Sequence changes in a nanobody against a DUF4258 domain-containing protein

The target is a DUF4258 domain-containing protein from Chloroflexota: MTWEEIKLQVSNEAKQLLEERHILEDEVRQVIHHAETEGEKLYLPDENRYLAKLGIGKATFYVEYSIEDGNYIVRSAYAHKAEIKG

The starting nanobody, numbered sequentially along its chain as the target is: QVQLQESGGGLVQAGGSLRLSCAASGSISSLAAWTWYRQAPGKQREWVATMFSFGSTYYASSVEGRFTLSRDNAKNTVYLQMNSLKPEDTAVYYCNLATAPGEYWGQGTQVTVSS

Predicted complex (target, then binder):
Amino acid sequence: MTWEEIKLQVSNEAKQLLEERHILEDEVRQVIHHAETEGEKLYLPDENRYLAKLGIGKATFYVEYSIEDGNYIVRSAYAHKAEIKG
Amino acid sequence: QVQLQESGGGLVQAGGSLRLSCAASGSISSLAAWTWYRQAPGKQREWVATMFSFGSTYYASSVEGRFTLSRDNAKNTVYLQMNSLKPEDTAVYYCNLATAPGEYWGQGTQVTVSS
Repeated sequence: MTWEEIKLQVSNEAKQLLEERHILEDEVRQVIHHAETEGEKLYLPDENRYLAKLGIGKATFYVEYSIEDGNYIVRSAYAHKAEIKG
Repeated sequence: QVQLQESGGGLVQAGGSLRLSCAASGSISSLAAWTWYRQAPGKQREWVATMFSFGSTYYASSVEGRFTLSRDNAKNTVYLQMNSLKPEDTAVYYCNLATAPGEYWGQGTQVTVSS
């Protein structure tokens, strides 16, 4: 499965949030794909909700999502500059 | 500029508890993510827990139910309460603060769990 094959469900509220934060749905797909293929994700206890992250370019993207029937429901996303200072 | 200082590490018997602290100096933006990572010798760094400023707290499956992340906003400090510790929890624990301008890392605090 490639990241392009990730099926997103994005509510109107989530779409607005992505636009306000300048986050592309393709970036969200890449983040979720990384989490699902590498197993690198965190869990919200007793909830169908996950947190994934991935560095793309100069930013680290965080995606909160749920999984239902092979679809990935986007709950929220954030981006932070990923530069590390020594 | 933000500087992070971890504390609370040490040697503990299996089944015991420790509380790690991460104190931030300087100004923190309202939208931030606090994360604990850990790294054992010869292993890749592991993502343990993340708390958003006004959001939920997420945990790795390996620590779920045993570790609790909390925050004291008055002290600009987050805590990782580690219960039911196991030898495989032995690692250097690093605090990370991610903000819009960038990420900040602490120096790390050693946790050693003996059998």

No binding measurement enters this account: every structure and every outcome in it is computed.

1. The first design carries the mutation T50N, in CDR2 of the binder. It falls far behind the starting nanobody in the prediction. T50 is a small side chain resting against L51, on a strand of the target. With N50 the model no longer settles on a placement for the binder, so there are no new contacts to read. A plausible reason is that asparagine, larger and more polar than threonine, suits a leucine neighbour less well. The starting nanobody remains the running best.

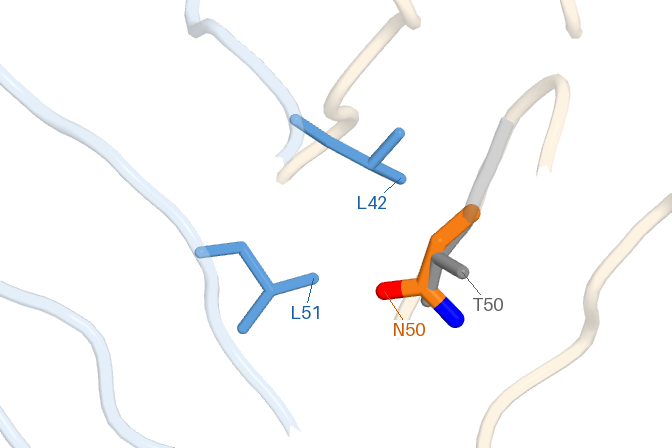
Close-up of T50N, with the old side chain in gray, the new one in orange and target residues L42 and L51 in blue; the variant is laid onto the earlier design's pose. In every panel, a dashed line is a polar contact in that particular model; a bond that most other predictions lack is treated as absent in the text.

2. The next mutation is T99V, in CDR3. The modelled interface deteriorates, and the running best stays unchanged. In the running best, the backbone of T99 hydrogen-bonds to H80 of the target. V99 loses that bond and keeps only a faint contact with the same histidine. The lost bond fits the poorer result, but since it belongs to the backbone, the contacts do not show why a change of side chain should break it.

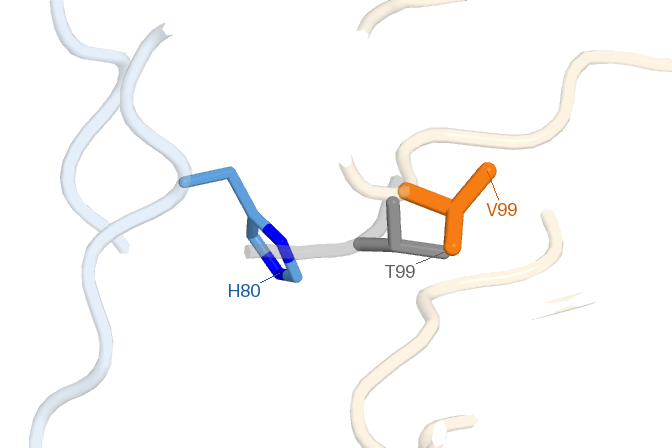
Close-up of T99V beside target residue H80.

3. Two mutations come together here, Y58F in CDR2 and E103G in CDR3. The pair comes out behind in the prediction and is not kept. Y58 lies across a broad stretch of the target, touching L42, Y43, L44, R49, Y50, L51 and E64, and also hydrogen-bonds to E64. F58 keeps all of those neighbours but has no hydroxyl, so the bond goes. E103 lies at the edge of the interface, in weak contact with K81, A82, E83 and I84; G103 retains only traces of contact with K81 and E83. The lost hydrogen bond and the lost acidic side chain are both possible causes, and this design cannot separate them.

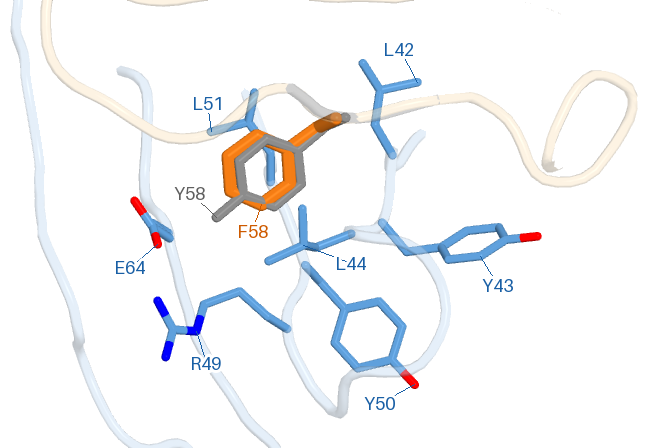
Close-up of the Y58F position, with target residues L42, Y43, L44, R49, Y50, L51 and E64.

4. Y58V changes the same tyrosine alone, this time to a small aliphatic residue. The modelled interface deteriorates severely, and the starting nanobody is still the running best. The model finds no dependable position for V58, and the broad contact from L42 to E64 can no longer be relied on. Valine has neither the ring nor the hydroxyl of tyrosine, and it is probably too small to cover the same surface.

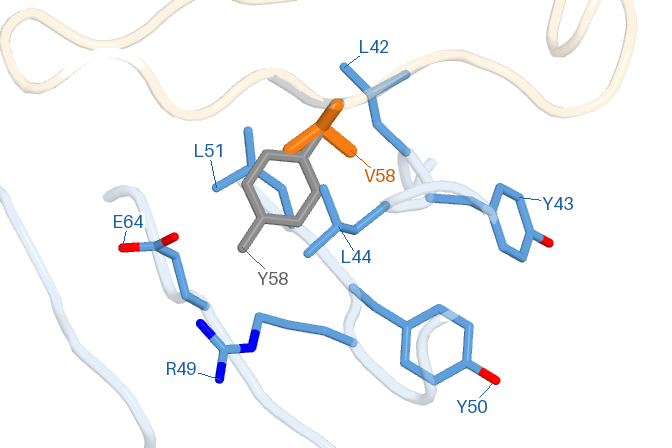
Close-up of Y58V, laid onto the earlier design's pose, with target residues L42, Y43, L44, R49, Y50, L51 and E64.

5. A100S is a small change in CDR3, adding one hydroxyl. In the prediction it comes out level with the running best, which is therefore kept. The backbone of A100 hydrogen-bonds to H80; in the variant that bond is gone, and S100 only grazes H80 and K81. Elsewhere, F54 of the binder now rests on Y78 of the target. The new aromatic contact may offset the lost bond.

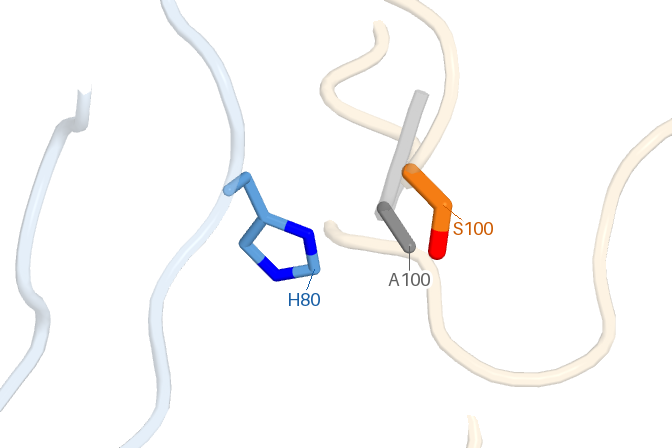
Close-up of A100S beside target residue H80.

6. Y58Q/Y59D replaces two neighbouring CDR2 tyrosines with polar residues. The design lands far behind in the prediction and is dropped. Y58 supplies the broad contact already described, while Y59 pairs with Y43 through a backbone-to-backbone hydrogen bond and lies against P45. Neither Q58 nor D59 is placed with any confidence. Losing two aromatic rings from a largely nonpolar contact is a likely cause, though the share of each mutation is unknown.

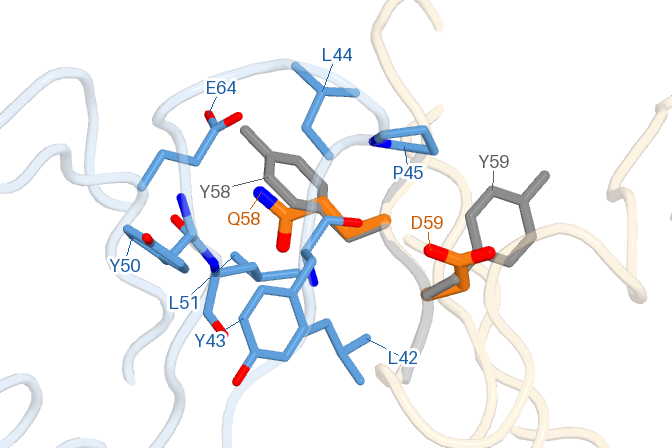
Close-up of Y58Q/Y59D, laid onto the earlier design's pose, with target residues L42, Y43, L44, P45, Y50, L51 and E64.

7. S56R/A100D puts a positive charge in CDR2 and a negative one in CDR3. This design comes out ahead in the prediction and becomes the running best, so both mutations are carried forward. S56 touches only L44; R56 touches L44 and also R49, although the two arginines carry like charges. D100 gives up the backbone hydrogen bond to H80 and stays in slight contact with H80 and K81. The longer reach of R56 may help, but the repulsion and the lost bond point the other way, so the contacts do not fully explain the gain. Nor can it be credited to either mutation alone.

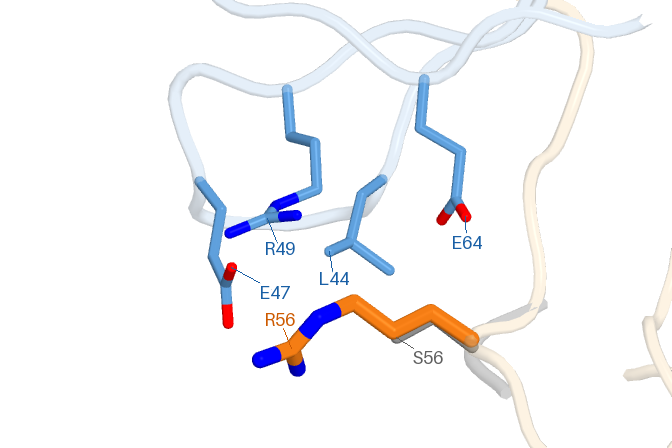
Close-up of S56R, with target residues L44, E47, R49 and E64.

8. R56Y exchanges the newly adopted arginine for an aromatic residue. The modelled interface deteriorates sharply, and R56 stays. The contacts of R56 with L44 and R49 have no trustworthy counterpart, because the model cannot place Y56 with confidence. The bulky, rigid ring may simply fit poorly at this position.

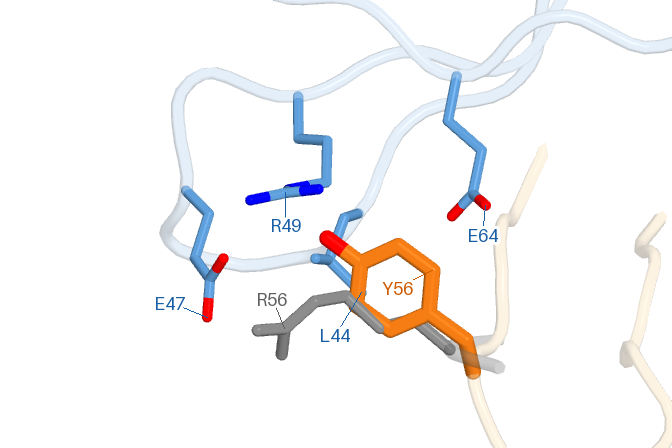
Close-up of R56Y, laid onto the earlier design's pose, with target residues L44, E47, R49 and E64.

9. F52K, also in CDR2, swaps an aromatic side chain for a charged one. It comes out far behind in the prediction, leaving the running best as it was. F52 lies among L51, Y62 and Y78 on the strands of the target. K52 holds on to Y78 only, and the binder's L31 loses its own contact with Y78. A positive charge is probably a poor match for this mostly nonpolar, aromatic patch.

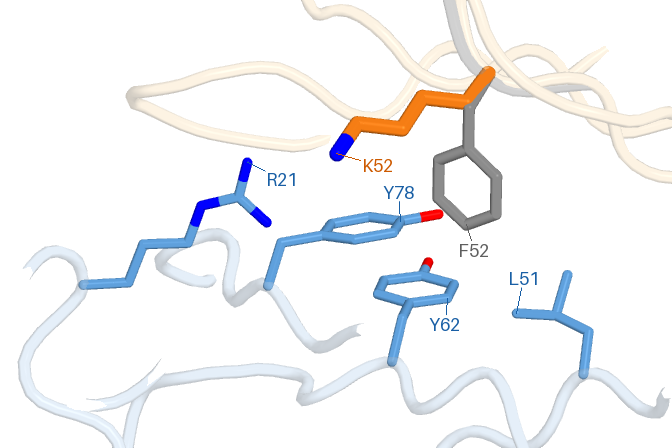
Close-up of F52K, with target residues R21, L51, Y62 and Y78.

10. R56M/D100N removes both charges introduced by the S56R/A100D design. The prediction puts it far behind, and the charged pair is retained. R56 had been in contact with L44 and R49, and D100 close to H80 and K81; neither M56 nor N100 receives a reliable position. The loss of charge may matter, but with two mutations made at once and no dependable contacts, the cause stays open.

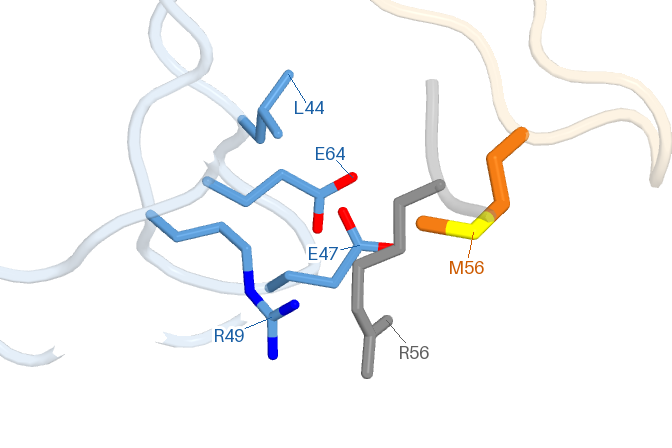
Close-up of the R56M position, with target residues L44, E47, R49 and E64.

11. Y58F returns, now alone and on the improved background. There is next to no change in the prediction, and Y58 is kept. F58 preserves every neighbour of the tyrosine, from L42 to E64, and loses only the hydrogen bond to E64. R56 now forms a salt bridge with that same glutamate, while L31 drops its contact with Y78. The aromatic ring therefore seems to matter more here than the hydroxyl, and the new salt bridge may cover part of the loss.

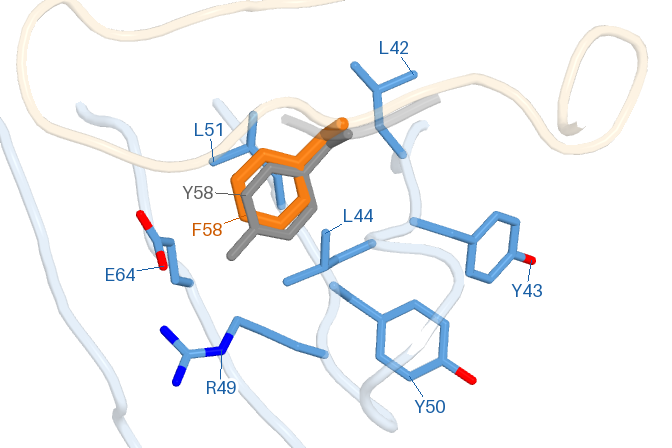
Close-up of Y58F, with target residues L42, Y43, L44, R49, Y50, L51 and E64.

12. R56T trims the arginine to a short polar side chain. The design is on a par with the running best, which is not replaced. T56 keeps a faint contact with L44 and none with R49, so some packing is lost along with the repulsion between the arginines. These two effects may roughly cancel. The positive charge at 56 thus appears dispensable on this background.

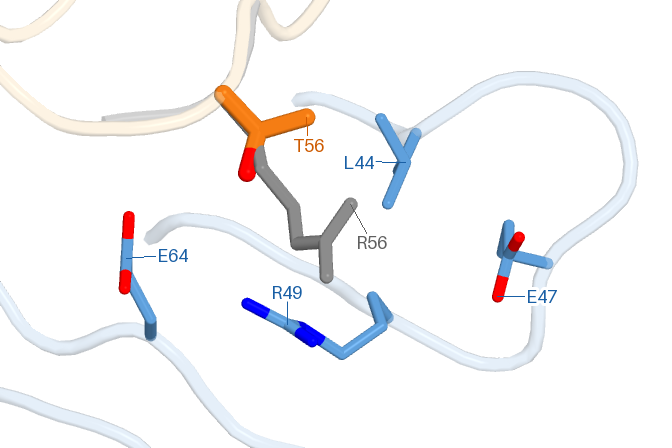
Close-up of R56T, with target residues L44, E47, R49 and E64.

13. F52M replaces the phenylalanine with a nonpolar side chain that has no ring. The modelled interface improves, and M52 joins the running best. It touches the same three residues as F52 did: L51, Y62 and Y78. Around it, S53 gains contact with Y78, and R56 forms a salt bridge with E64. Methionine is flexible as well as nonpolar, which may let it suit this patch while its neighbours settle closer.

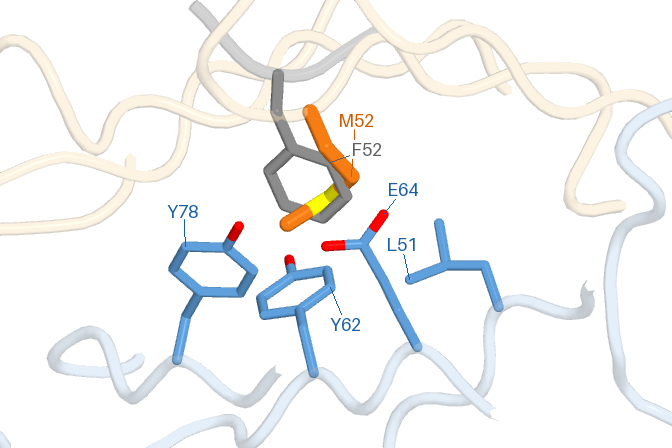
Close-up of F52M, with target residues L51, Y62, E64 and Y78.

14. Y58I/E103S pairs an aliphatic replacement in CDR2 with a shorter polar one in CDR3. It drops far behind in the prediction and is set aside. In the running best, Y58 now hydrogen-bonds to both R49 and E64 in addition to its wide packing, while E103 is only loosely in touch with T60, Y62 and K81. Neither new residue is placed reliably. Loss of the aromatic ring is the likelier cause, since Y58V alone also fails badly in the prediction, but a contribution from E103S cannot be excluded.

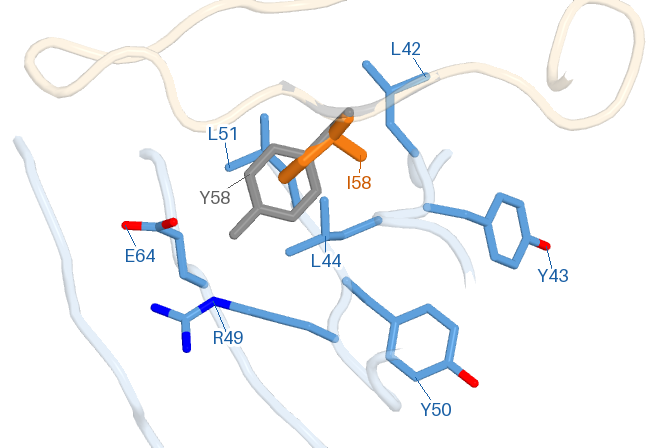
Close-up of Y58I, laid onto the earlier design's pose, with target residues L42, Y43, L44, R49, Y50, L51 and E64.

15. A98D adds an acidic side chain in CDR3. The prediction barely separates it from the running best, and A98 is retained. D98 keeps the alanine's contacts with Y62 and H80 and adds a hydrogen bond to Y62. S53 also gains a hydrogen bond to Y78, and the side chain of D100 gains one to the backbone of K81. Against this, Y37 loses its contact with K53, and the binder's E64 comes close to D46 of the target, where like charges repel. The gains and losses may balance.

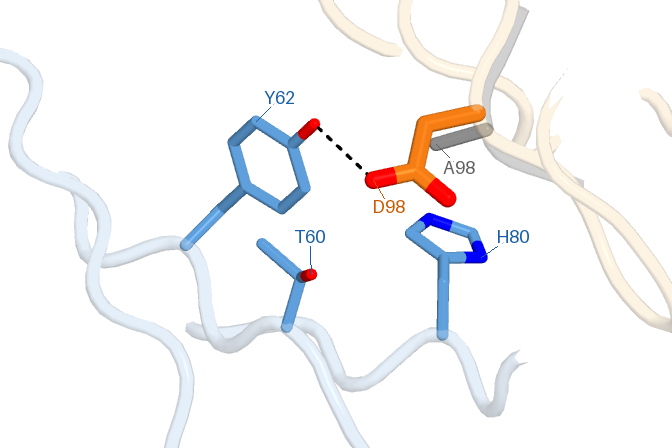
Close-up of A98D, with target residues T60, Y62 and H80.

16. A32I enlarges a small CDR1 residue. The design comes out ahead in the prediction, and I32 is carried forward. A32 makes no lasting contact with the target, whereas I32 lies against Y62, Y78 and H80. E103 also gains contact with H80. Some contacts are given up: the backbone hydrogen bond from L31 to H80, M52 against Y62, and S53 against Y78. The larger nonpolar side chain probably makes up for them by covering the aromatic patch itself.

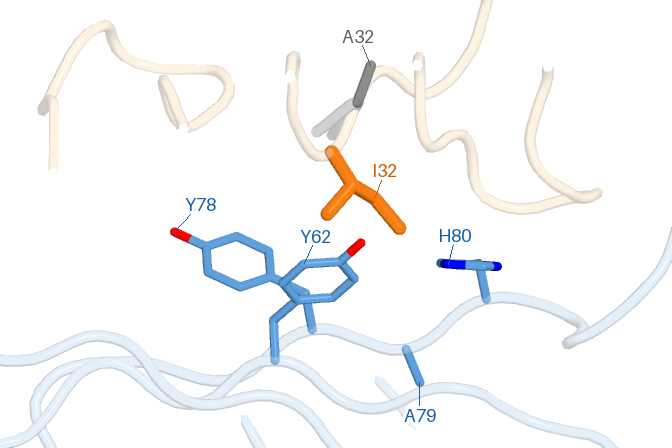
Close-up of A32I, with target residues Y62, Y78, A79 and H80.

17. I32L/Y58N joins a conservative change in CDR1 to a polar one in CDR2. The modelled interface deteriorates greatly, and the running best stands. No confident contacts remain for L32 or N58 to compare with those of I32 and Y58. Asparagine lacks the tyrosine's ring, which probably weighs heavily, but the effect of leucine at 32 cannot be read from this design.

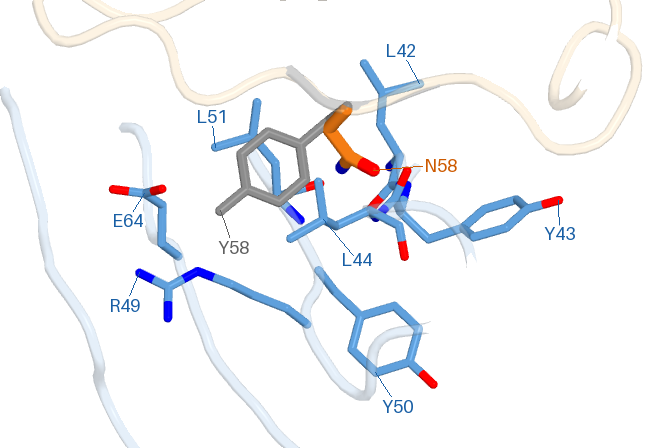
Close-up of Y58N, laid onto the earlier design's pose, with target residues L42, Y43, L44, R49, Y50, L51 and E64.

18. P101Y places a large aromatic residue in CDR3. It neither gains nor loses appreciably in the prediction, so P101 stays. The proline has only marginal contact with K81, and Y101 has equally marginal contact with I84. The added ring finds little to rest on, which fits the flat result.

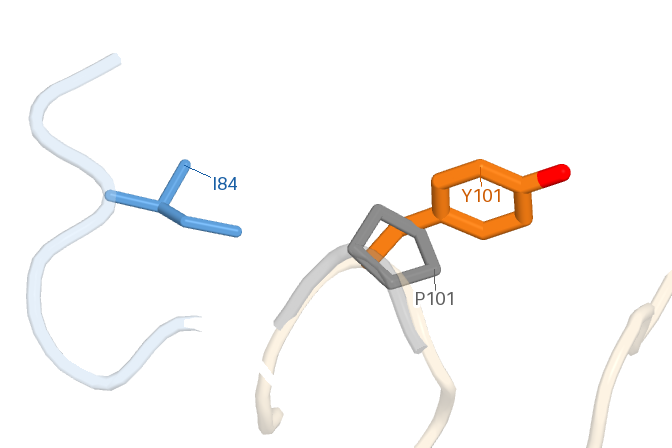
Close-up of P101Y beside target residue I84.

19. I32G removes the side chain at position 32 altogether. The design comes out behind in the prediction, and I32 is kept. G32 retains only a trace of contact with Y78. Neighbours move in to some extent: L31 reaches Y78, while A33 and M52 reach Y62, though M52 loses Y78. These shifts apparently do not replace the nonpolar bulk of isoleucine.

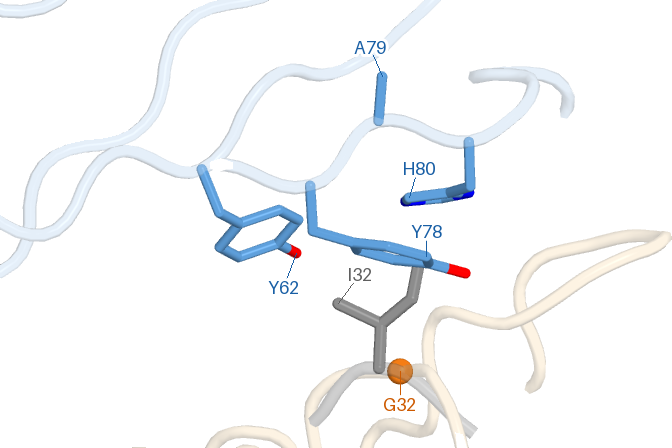
Close-up of I32G, with target residues Y62, Y78, A79 and H80.

The overall best is thus the design that carries A32I, F52M, S56R and A100D, and it comes out far ahead of the starting nanobody in the prediction: QVQLQESGGGLVQAGGSLRLSCAASGSISSLIAWTWYRQAPGKQREWVATMMSFGRTYYASSVEGRFTLSRDNAKNTVYLQMNSLKPEDTAVYYCNLATDPGEYWGQGTQVTVSS

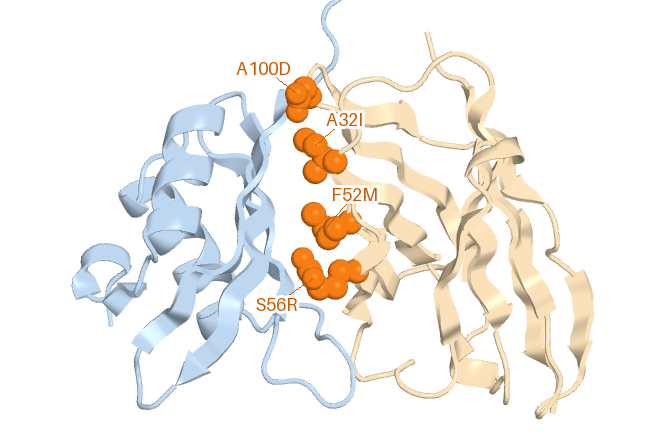
The whole final complex, with the target in pale blue, the binder in pale orange, and the side chains that differ from the start as orange spheres.

What this target wants from a binder, as far as the predictions show, is a nonpolar and aromatic surface laid over its strands and the neighbouring loop. Position 58 is the clearest case. Its ring spans L42 to L51 and reaches E64, and the predictions favor tyrosine or phenylalanine there. Valine alone is heavily penalized, and glutamine, isoleucine and asparagine all fail in company with other mutations. The hydroxyl looks optional on the improved background.

Position 52 faces L51 and Y78 and calls for a nonpolar side chain, with methionine favored over phenylalanine and lysine to be avoided. Position 32 benefits from a nonpolar side chain large enough to cover Y62, Y78 and H80: isoleucine is favored over alanine and glycine, while leucine remains unresolved. At position 50, beside L51, the small threonine is preferred to asparagine.

Position 56 is subtler. Arginine sits near both R49 and E64, and threonine does about as well, so charge is not a strict need; tyrosine is best avoided, and methionine is doubtful because it was tried only alongside D100N. In CDR3, T99 is worth keeping, whereas 98 and 101 tolerate the changes tried. Position 100 accepts serine, and aspartate is part of the best design, though its own contribution is not isolated. The role of E103 is also unsettled, since it changes only together with Y58.

W47, which covers the stretch from E40 to K53, and Y59, which pairs with Y43 and lies on P45, complete the modelled interface. W47 is never varied and Y59 only alongside Y58, so keeping both is a caution drawn from their contacts rather than a tested lesson.